# A nanobody against a bacterial GIY-YIG domain protein

The surface covered by this nanobody centred on one strand of a bacterial GIY-YIG domain-containing protein. It offered exposed backbone, hydrophobic side chains and a neighbouring lysine and glutamate, flanked by helices and loops.

Target sequence: MYYLYILKSGEDNRLYIGQTKDVEKRLLRHNLGMVKATRNRRPFELIFCKEYVTRKDAVKIERYLKSLKGGVQFNEVLKRWGVAKW

Starting nanobody: QVQLVESGGGLVQAGGSLRLSCAVSGRTSGIKAMGWFRQAPGKEREFVATIRRSGGSTLYADSVKGRFTISRDTAKNMVFLQMNSLKIEDTALYYCAVSSVQTDRPSTKAALYNYWGQGTQVTVSS

Computed backbone of the complex, before any changes:
């Protein structure tokens, strides 16, 4: 199983979107500073997780969400998924 | 800050029953699910049961289905595990856990539960 996950940064209150096979290990890596892109935005809180059968599907939704660049469509997806507004 | 306190563990003979309780306090408004996990000596922590806060849907591990019942008292922020027909293999430290993570279906993964109790010991003897 693969997962789309959304983290909330405690530093800037912005979201980070990713995909992984292991949410627990991935969150730990972010908070340990082992991911360059997020090192300066720690700490992170996991706020959303959605399961996908294939990596291809998880990557596809990840790319889609990132393409929305935090706009109206992105917020509508989060609202439909029950994620609190940021 | 959410605090969880389990109670109701103990020693019981095989075939017997126990009822575990978990009192949840602190900032509870963000809780999406409440559940029970257990850990036997030398084994990894395993999922037992979960109940969603909204709608009250439940999910059980196959090993306990039909014998254990999860329930909750929403007014008192309590969650319960009724354990019937106990077996020796049910011996474990039982943890109450809650999740503030929004998911599309009930989760069995411990990683998605972000607040944990200290655990209560259940020992089943022959």
């Amino acid at each position: 199983m693969y997962y789309l996950y959304i983290l909330k940064s405690g530093e800037d209150n912005r979201l980070y979107i990713g995909q992984t096979k292991d949410v627990e290990k991935r969150l730990l890596r972010h908070n340990l500073g082992m991911v360059k892109a997020t090192r300066n935005r720690r700490p992170f809180e996991l706020i959303f997780c959605k399961e996908y059968v294939t990596r291809k599907d998880a990557v596809k939704i990840e790319r889609y969400l990132k393409s929305l660049k935090g706009g109206v469509q992105f917020n509508e997806v989060l609202k439909r998924w029950g994620v609190a507004k940021w | 800050q959410v605090q969880l306190v389990e109670s109701g563990g103990g020693l019981v003979q095989a075939g017997g029953s126990l009822r575990l309780s978990c009192a949840v306090s602190g900032r509870t408004s963000g809780i999406k699910a409440m559940g029970w996990f257990r850990q036997a000596p030398g084994k990894e922590r395993e999922f037992v049961a979960t109940i969603r806060r909204s709608g009250g849907s439940t999910l059980y591990a196959d090993s306990v289905k039909g014998r254990f019942t999860i329930s909750r008292d929403t007014a008192k922020n309590m969650v319960f595990l009724q354990m019937n027909s106990l077996k020796i293999e049910d011996t474990a430290l039982y943890y109450c856990a809650v999740s503030s993570v929004q998911t599309d279906r009930p989760s069995t993964k411990a990683a998605l539960y972000n607040y944990w109790g200290q655990g209560t010991q259940v020992t089943v003897s022959s």

All structures and binding outcomes here were predicted by computation, and none was measured. Residues are numbered sequentially along each chain, without an antibody numbering scheme.

The binder gripped mainly through its third complementarity-determining loop, CDR3, which lay along the target's strand from Leu46 to Glu51 and also reached target Tyr3, Glu24 and Gly82. Each candidate was made by swapping binder residues in the best design so far, initially the starting nanobody.

## Candidate 1: K32M/D104S

Binder Lys32, in CDR1, grazed target Gly82, while Asp104 packed against target Lys50 and formed a salt bridge with it. Predicted affinity fell sharply after the swaps, and no reliable pose emerged. Serine cannot supply the negative charge, a plausible cause, although K32M may have contributed.

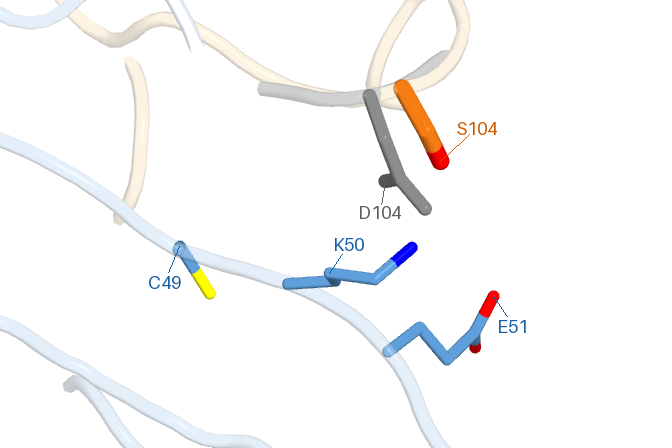
D104S laid onto the earlier design's pose near target Cys49, Lys50 and Glu51, with the old side chain gray, the new one orange and target residues blue. Here and below, any dashes link polar atoms that lie close in one sampled model; the text goes by what most predictions agree on, which may be fewer bonds.

## Candidate 2: V101F/D104L

Binder Val101 rested on target Leu46 and Phe48, and Asp104 paired with target Lys50. This variant was a much weaker predicted binder than the best design so far, with no dependable placement. Leucine removed the charge, and phenylalanine may have crowded a site that suited valine.

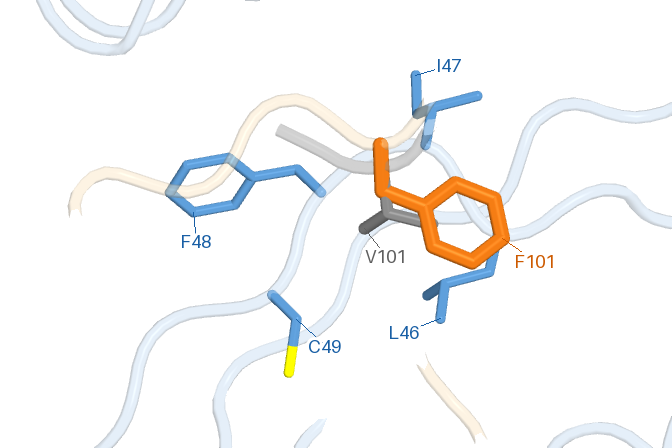
V101F laid onto the earlier design's pose beside target Leu46, Ile47, Phe48 and Cys49.

## Candidate 3: T103S/D104A

Binder Thr103 only brushed target Cys49, next to the Asp104 salt bridge. With these swaps, modelled binding weakened greatly and the pose became uncertain. Since T103S was conservative, the missing carboxylate was the likelier cause.

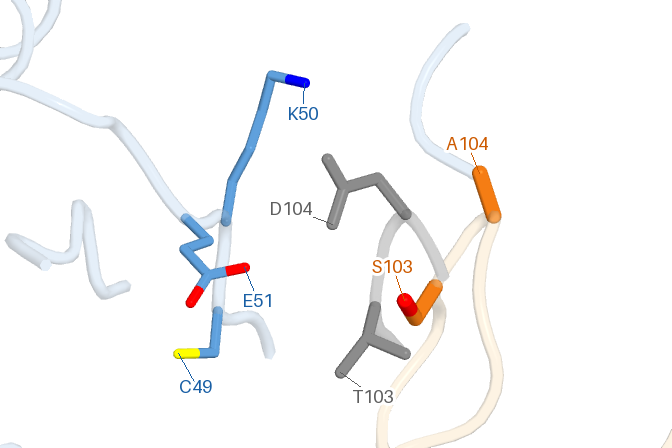
T103S/D104A laid onto the earlier design's pose near target Cys49, Lys50 and Glu51.

## Candidate 4: Q102L/R105A

Binder Gln102 made backbone-to-backbone hydrogen bonds with target Ile47 and Cys49 and packed on Phe48 and Gly82. Binder Arg105 formed a salt bridge with target Glu51. Predicted binding was impaired, and no trustworthy pose remained. Alanine could not keep the bridge, while leucine may have disturbed the fit along the strand.

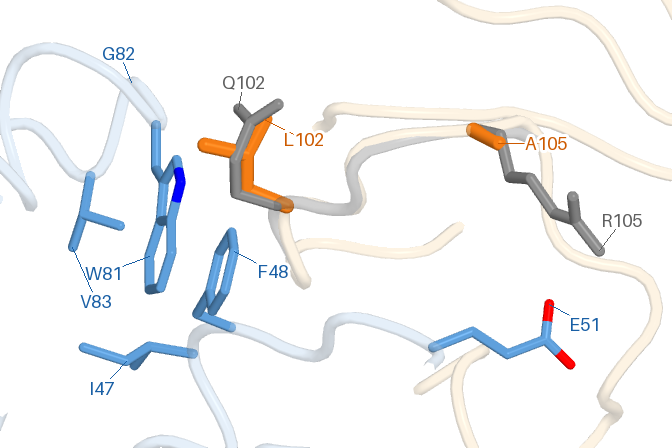
Q102L/R105A with target Ile47, Phe48, Glu51 and Trp81 to Val83.

## Candidate 5: Q102L/A111K

Binder Gln102 lay along the target strand, and Ala111 touched target Glu24 in a helix. The variant was expected to bind less tightly than the best design so far and could not be placed reliably. Any attraction between the new lysine and Glu24 was apparently insufficient.

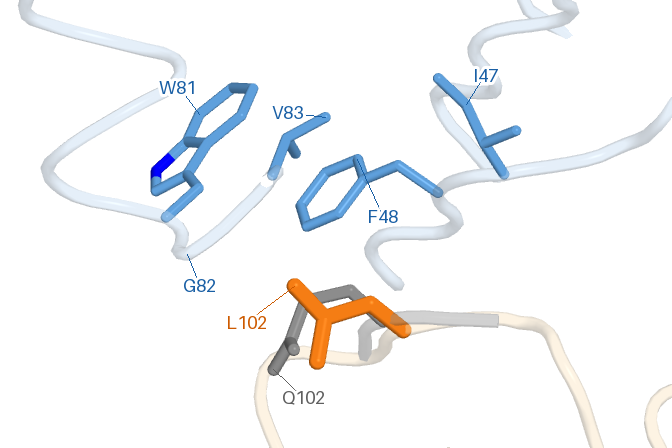
Q102L near target Ile47, Phe48 and Trp81 to Val83.

## Candidate 6: Q102L/A111I

The same strand and helix contacts were involved, now with a hydrophobic residue at binder position 111. This variant was the weaker predicted binder, again without a settled pose. Q102L had now accompanied three losses, suggesting that it was unfavourable, though it was never tested alone.

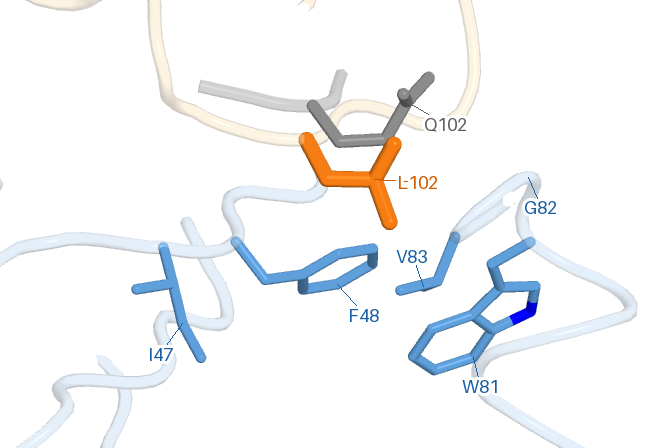
Q102L beside target Ile47, Phe48, Trp81, Gly82 and Val83.

## Candidate 7: R105N

This swap replaced only binder Arg105, the partner of target Glu51. Computed affinity decreased, and the pose became unreliable. Asparagine is shorter and neutral, so the result suggested that a long, positive side chain mattered here in the starting design.

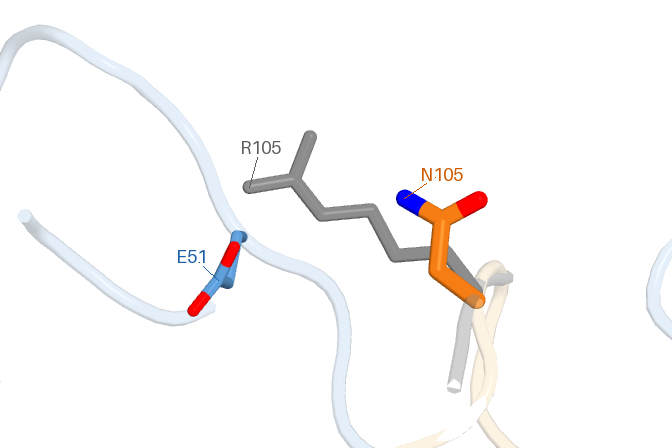
R105N near target Glu51.

## Candidate 8: V101L/D104Y

Binder Val101 contacted target Leu46 and Phe48, and Asp104 engaged target Lys50. The variant was a far weaker predicted binder, with no credible pose. Leucine preserved hydrophobicity, so replacing the acid with tyrosine was the more obvious suspect.

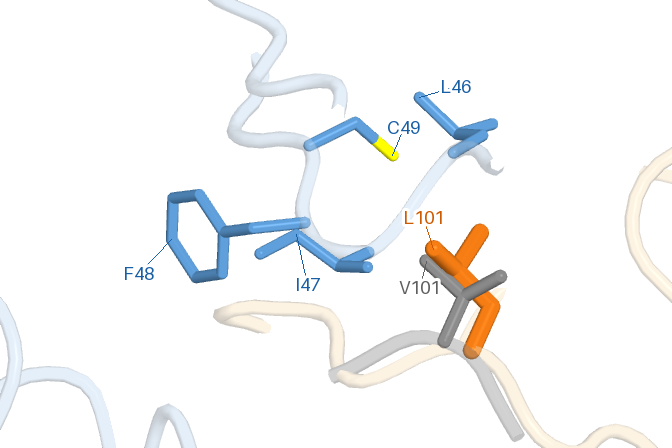
V101L against target Leu46 to Cys49.

## Candidate 9: D104G/R105L

Binder Asp104 and Arg105 paired with target Lys50 and Glu51, respectively. With the swaps, predicted binding weakened sharply and no firm placement was found. Neither salt bridge was possible any longer, and glycine may also have loosened the loop.

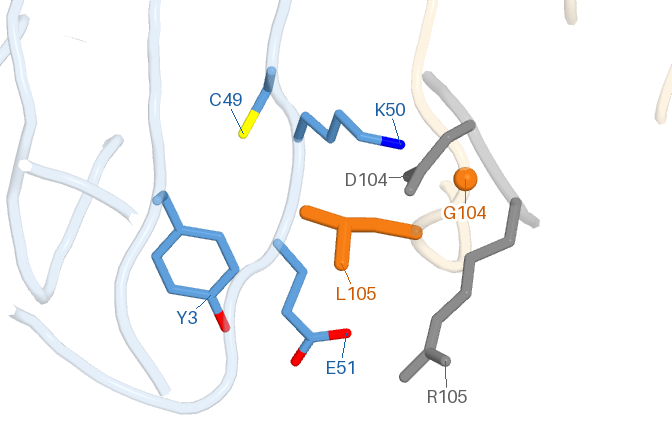
D104G/R105L with target Tyr3, Cys49, Lys50 and Glu51.

## Candidate 10: Q102M/A111K

Binder Gln102 packed on target Phe48 and Gly82, and Ala111 on target Glu24. Modelled binding was impaired, leaving the pose in doubt. Methionine resembles glutamine in length but lacks its amide, which might help shape the loop; the lysine could equally have been responsible.

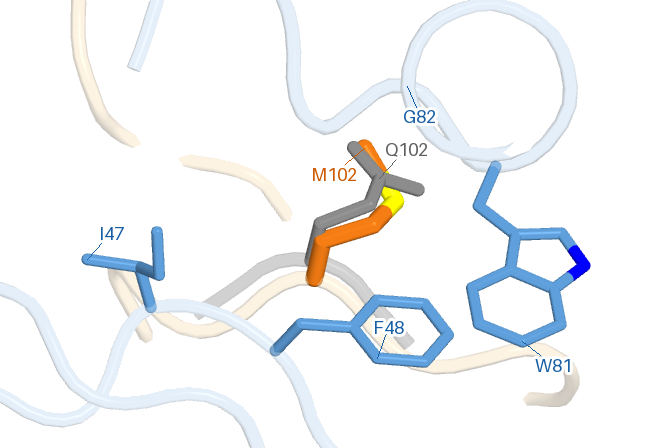
Q102M near target Ile47, Phe48, Trp81 and Gly82.

## Candidate 11: Q102M/D104Y

These swaps replaced the binder's strand-pairing glutamine and the aspartate facing target Lys50. The variant was predicted to bind less tightly and had no convincing pose. Charge loss probably contributed, but the contacts did not explain why the drop was smaller than in earlier Asp104 candidates.

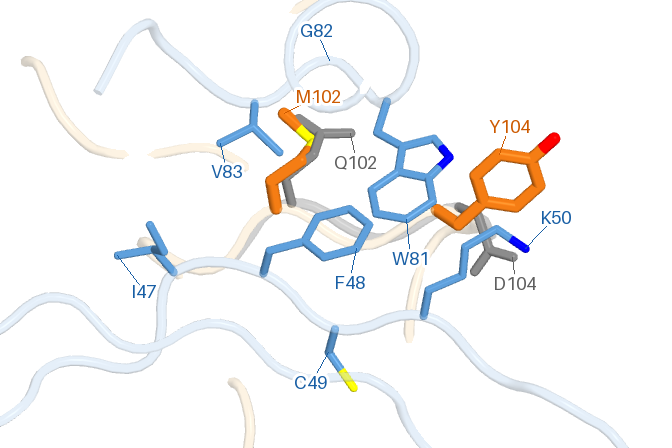
Q102M/D104Y with target Ile47 to Lys50 and Trp81 to Val83.

## Candidate 12: A111W

Binder Ala111 touched only target Glu24. Compared with the best design so far, the tryptophan variant was by far the stronger predicted binder, and it was carried forward. Trp111 packed on target Val23, Glu24, Leu46 and Cys49, although binder Lys109 lost its packing on target Tyr3. The broad indole ring probably covered a largely hydrophobic patch between helix and strand that alanine had left open.

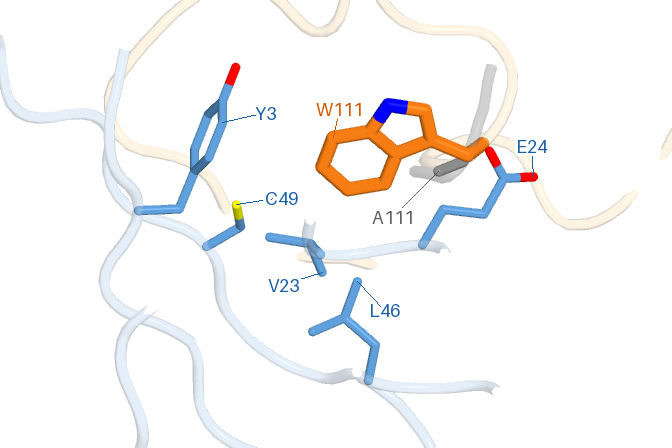
A111W among target Tyr3, Val23, Glu24, Leu46 and Cys49.

## Candidate 13: V101Y/D104Y

In the Trp111 design, binder Val101 still lay on target Leu46 and Phe48. Asp104 bridged to target Lys50 and also hydrogen-bonded to the Glu51 backbone. Predicted affinity decreased steeply after the swaps, with no reliable pose. Trp111 apparently could not compensate for two bulky replacements and the lost charge.

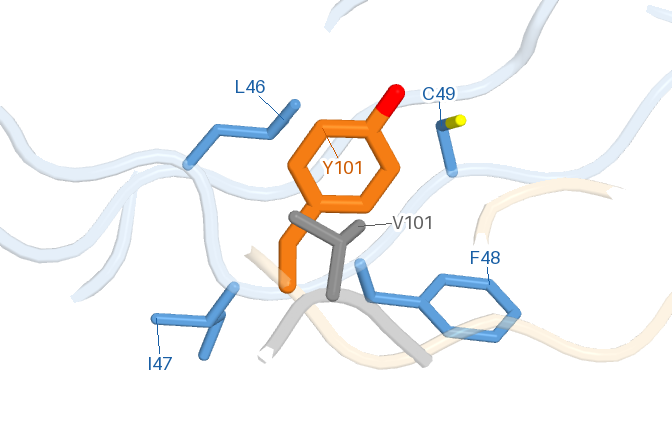
V101Y beside target Leu46 to Cys49.

## Candidate 14: D104K

This swap reversed the charge of binder Asp104, which contacted target Lys50 and the Glu51 backbone. The variant was a much weaker predicted binder. Lys104 still packed on Lys50, but both the salt bridge and the hydrogen bond disappeared. As a lone swap, it gave the clearest evidence that charge complementarity mattered here.

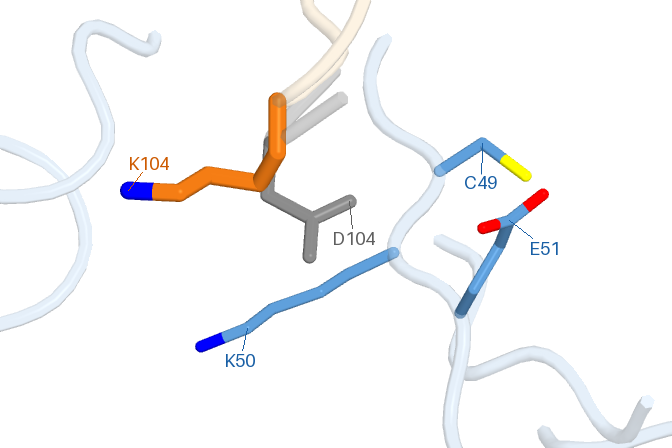
D104K with target Cys49, Lys50 and Glu51.

## Candidate 15: S100T/T103I

Binder Ser100 lightly touched target Glu45 and Ile47, as Thr103 did target Cys49. With the swaps, computed binding weakened. Thr100 kept the same faint contacts and Ile103 packed on Cys49, but Asp104 stopped packing on target Lys50. The added bulk may have displaced a more valuable neighbour.

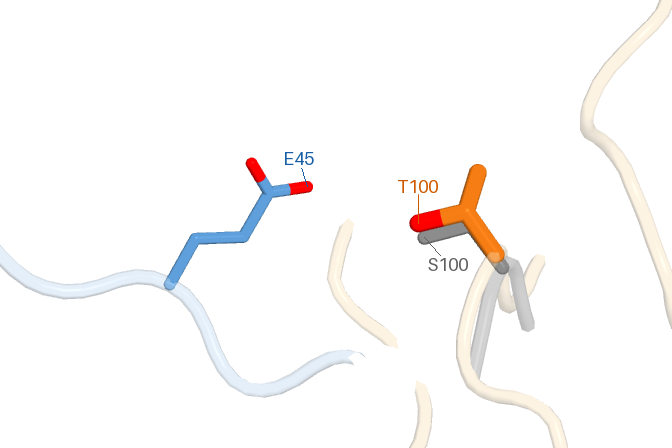
S100T near target Glu45.

## Candidate 16: K109R/N114K

Binder Lys109 now only grazed target Tyr3, and Asn114 had no persistent target contact. Predicted binding improved, and both swaps were kept. Arg109 packed on target Glu51 and formed a salt bridge with it, while Lys114 made no steady contact. Arginine's reach and broad charged group offered a likely explanation, though its effect was not isolated.

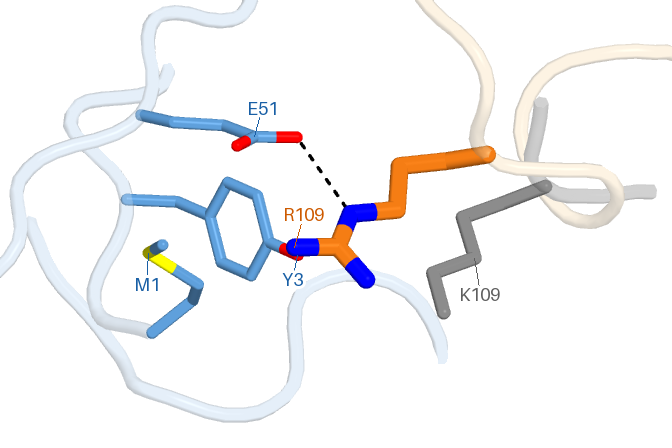
K109R with target Met1, Tyr3 and Glu51.

## Candidate 17: R53W/T108P

Neither binder Arg53, in CDR2, nor Thr108, in CDR3, touched the target consistently. The variant was expected to bind more tightly and became the best design so far. Neither new residue made steady contact, and Arg109 lost its packing on target Glu51, so the contacts did not explain the gain. Proline may have stiffened CDR3.

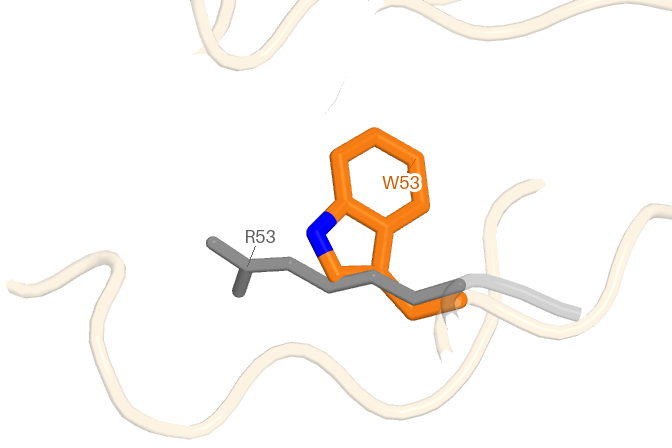
R53W, with no target residue close enough to be drawn.

## Candidate 18: R52L/S57D

Binder Arg52 and Ser57, both in CDR2, had no lasting contact with the target. The variant was predicted to bind about as well as the best design so far and was not kept. The replacements also stayed clear of the target, consistent with the neutral outcome.

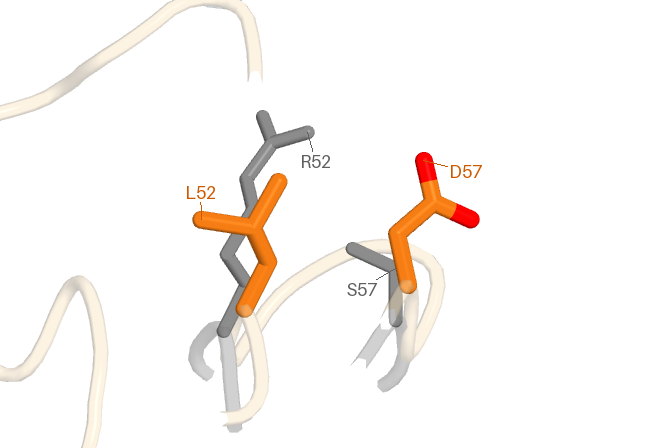
R52L/S57D, with no target residue close enough to be drawn.

## Candidate 19: S100N/D104H

Binder Ser100 now had no steady target contact, whereas Asp104 retained its packing and salt bridge with target Lys50. Modelled affinity decreased after the swaps. Asn100 brushed target Ile47, His104 packed on Lys50 without a salt bridge, and Trp111 lost its packing on target Glu24 and Cys49. Losing the charge pair may have shifted the loop.

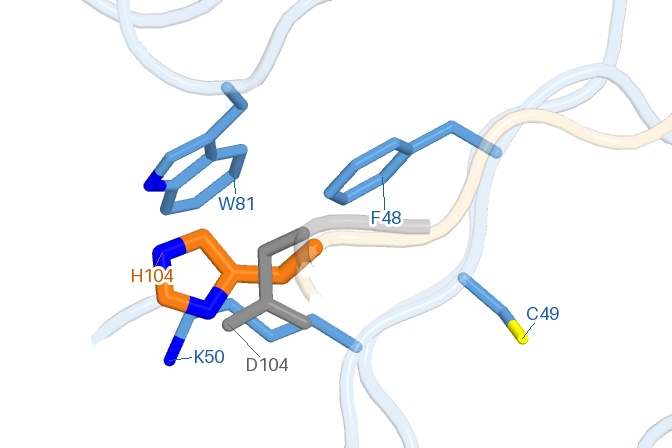
D104H near target Phe48, Cys49, Lys50 and Trp81.

## The final design

Candidate 17 was the best overall, carrying R53W/T108P/K109R/A111W/N114K. It was predicted to bind far better than the starting nanobody, with a confidently modelled interface.

Final nanobody: QVQLVESGGGLVQAGGSLRLSCAVSGRTSGIKAMGWFRQAPGKEREFVATIRWSGGSTLYADSVKGRFTISRDTAKNMVFLQMNSLKIEDTALYYCAVSSVQTDRPSPRAWLYKYWGQGTQVTVSS

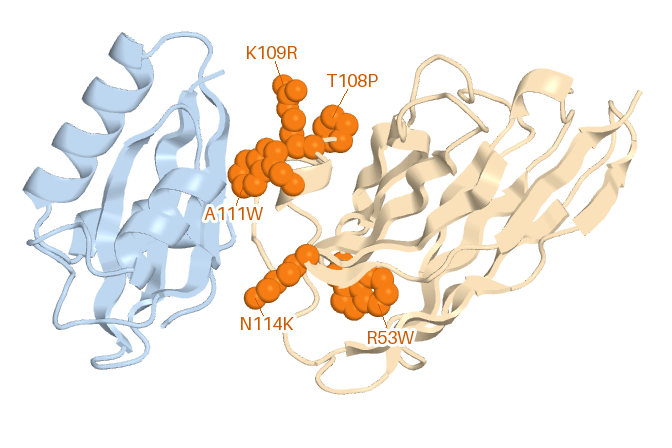
The whole final complex, with the target pale blue, the binder pale orange and side chains that differ from the start as orange spheres.

## What this target wants from a binder

The predictions favoured a CDR3 paired with the target's strand. Binder Gln102 supplied backbone hydrogen bonds to target Ile47 and Cys49 and packed on Phe48, Gly82 and Val83, while the compact, hydrophobic Val101 covered target Leu46 and Phe48. Both appeared worth keeping, although neither was swapped alone.

A large aromatic residue at binder position 111 gave the greatest predicted gain, with tryptophan finally resting on target Tyr3, Val23, Glu24 and Cys49. The models also favoured aspartate at 104, opposite target Lys50, and a long, positive side chain opposite target Glu51. Binder Arg105 filled that role initially; in the final design Arg109 did, and Arg105 lay near the like charge of Lys50.

Above all, the predictions argued against neutralising or reversing Asp104, since every candidate that did so fared worse. More tentatively, they discouraged hydrophobic replacements for Gln102 and extra bulk at binder positions 100, 101 and 103.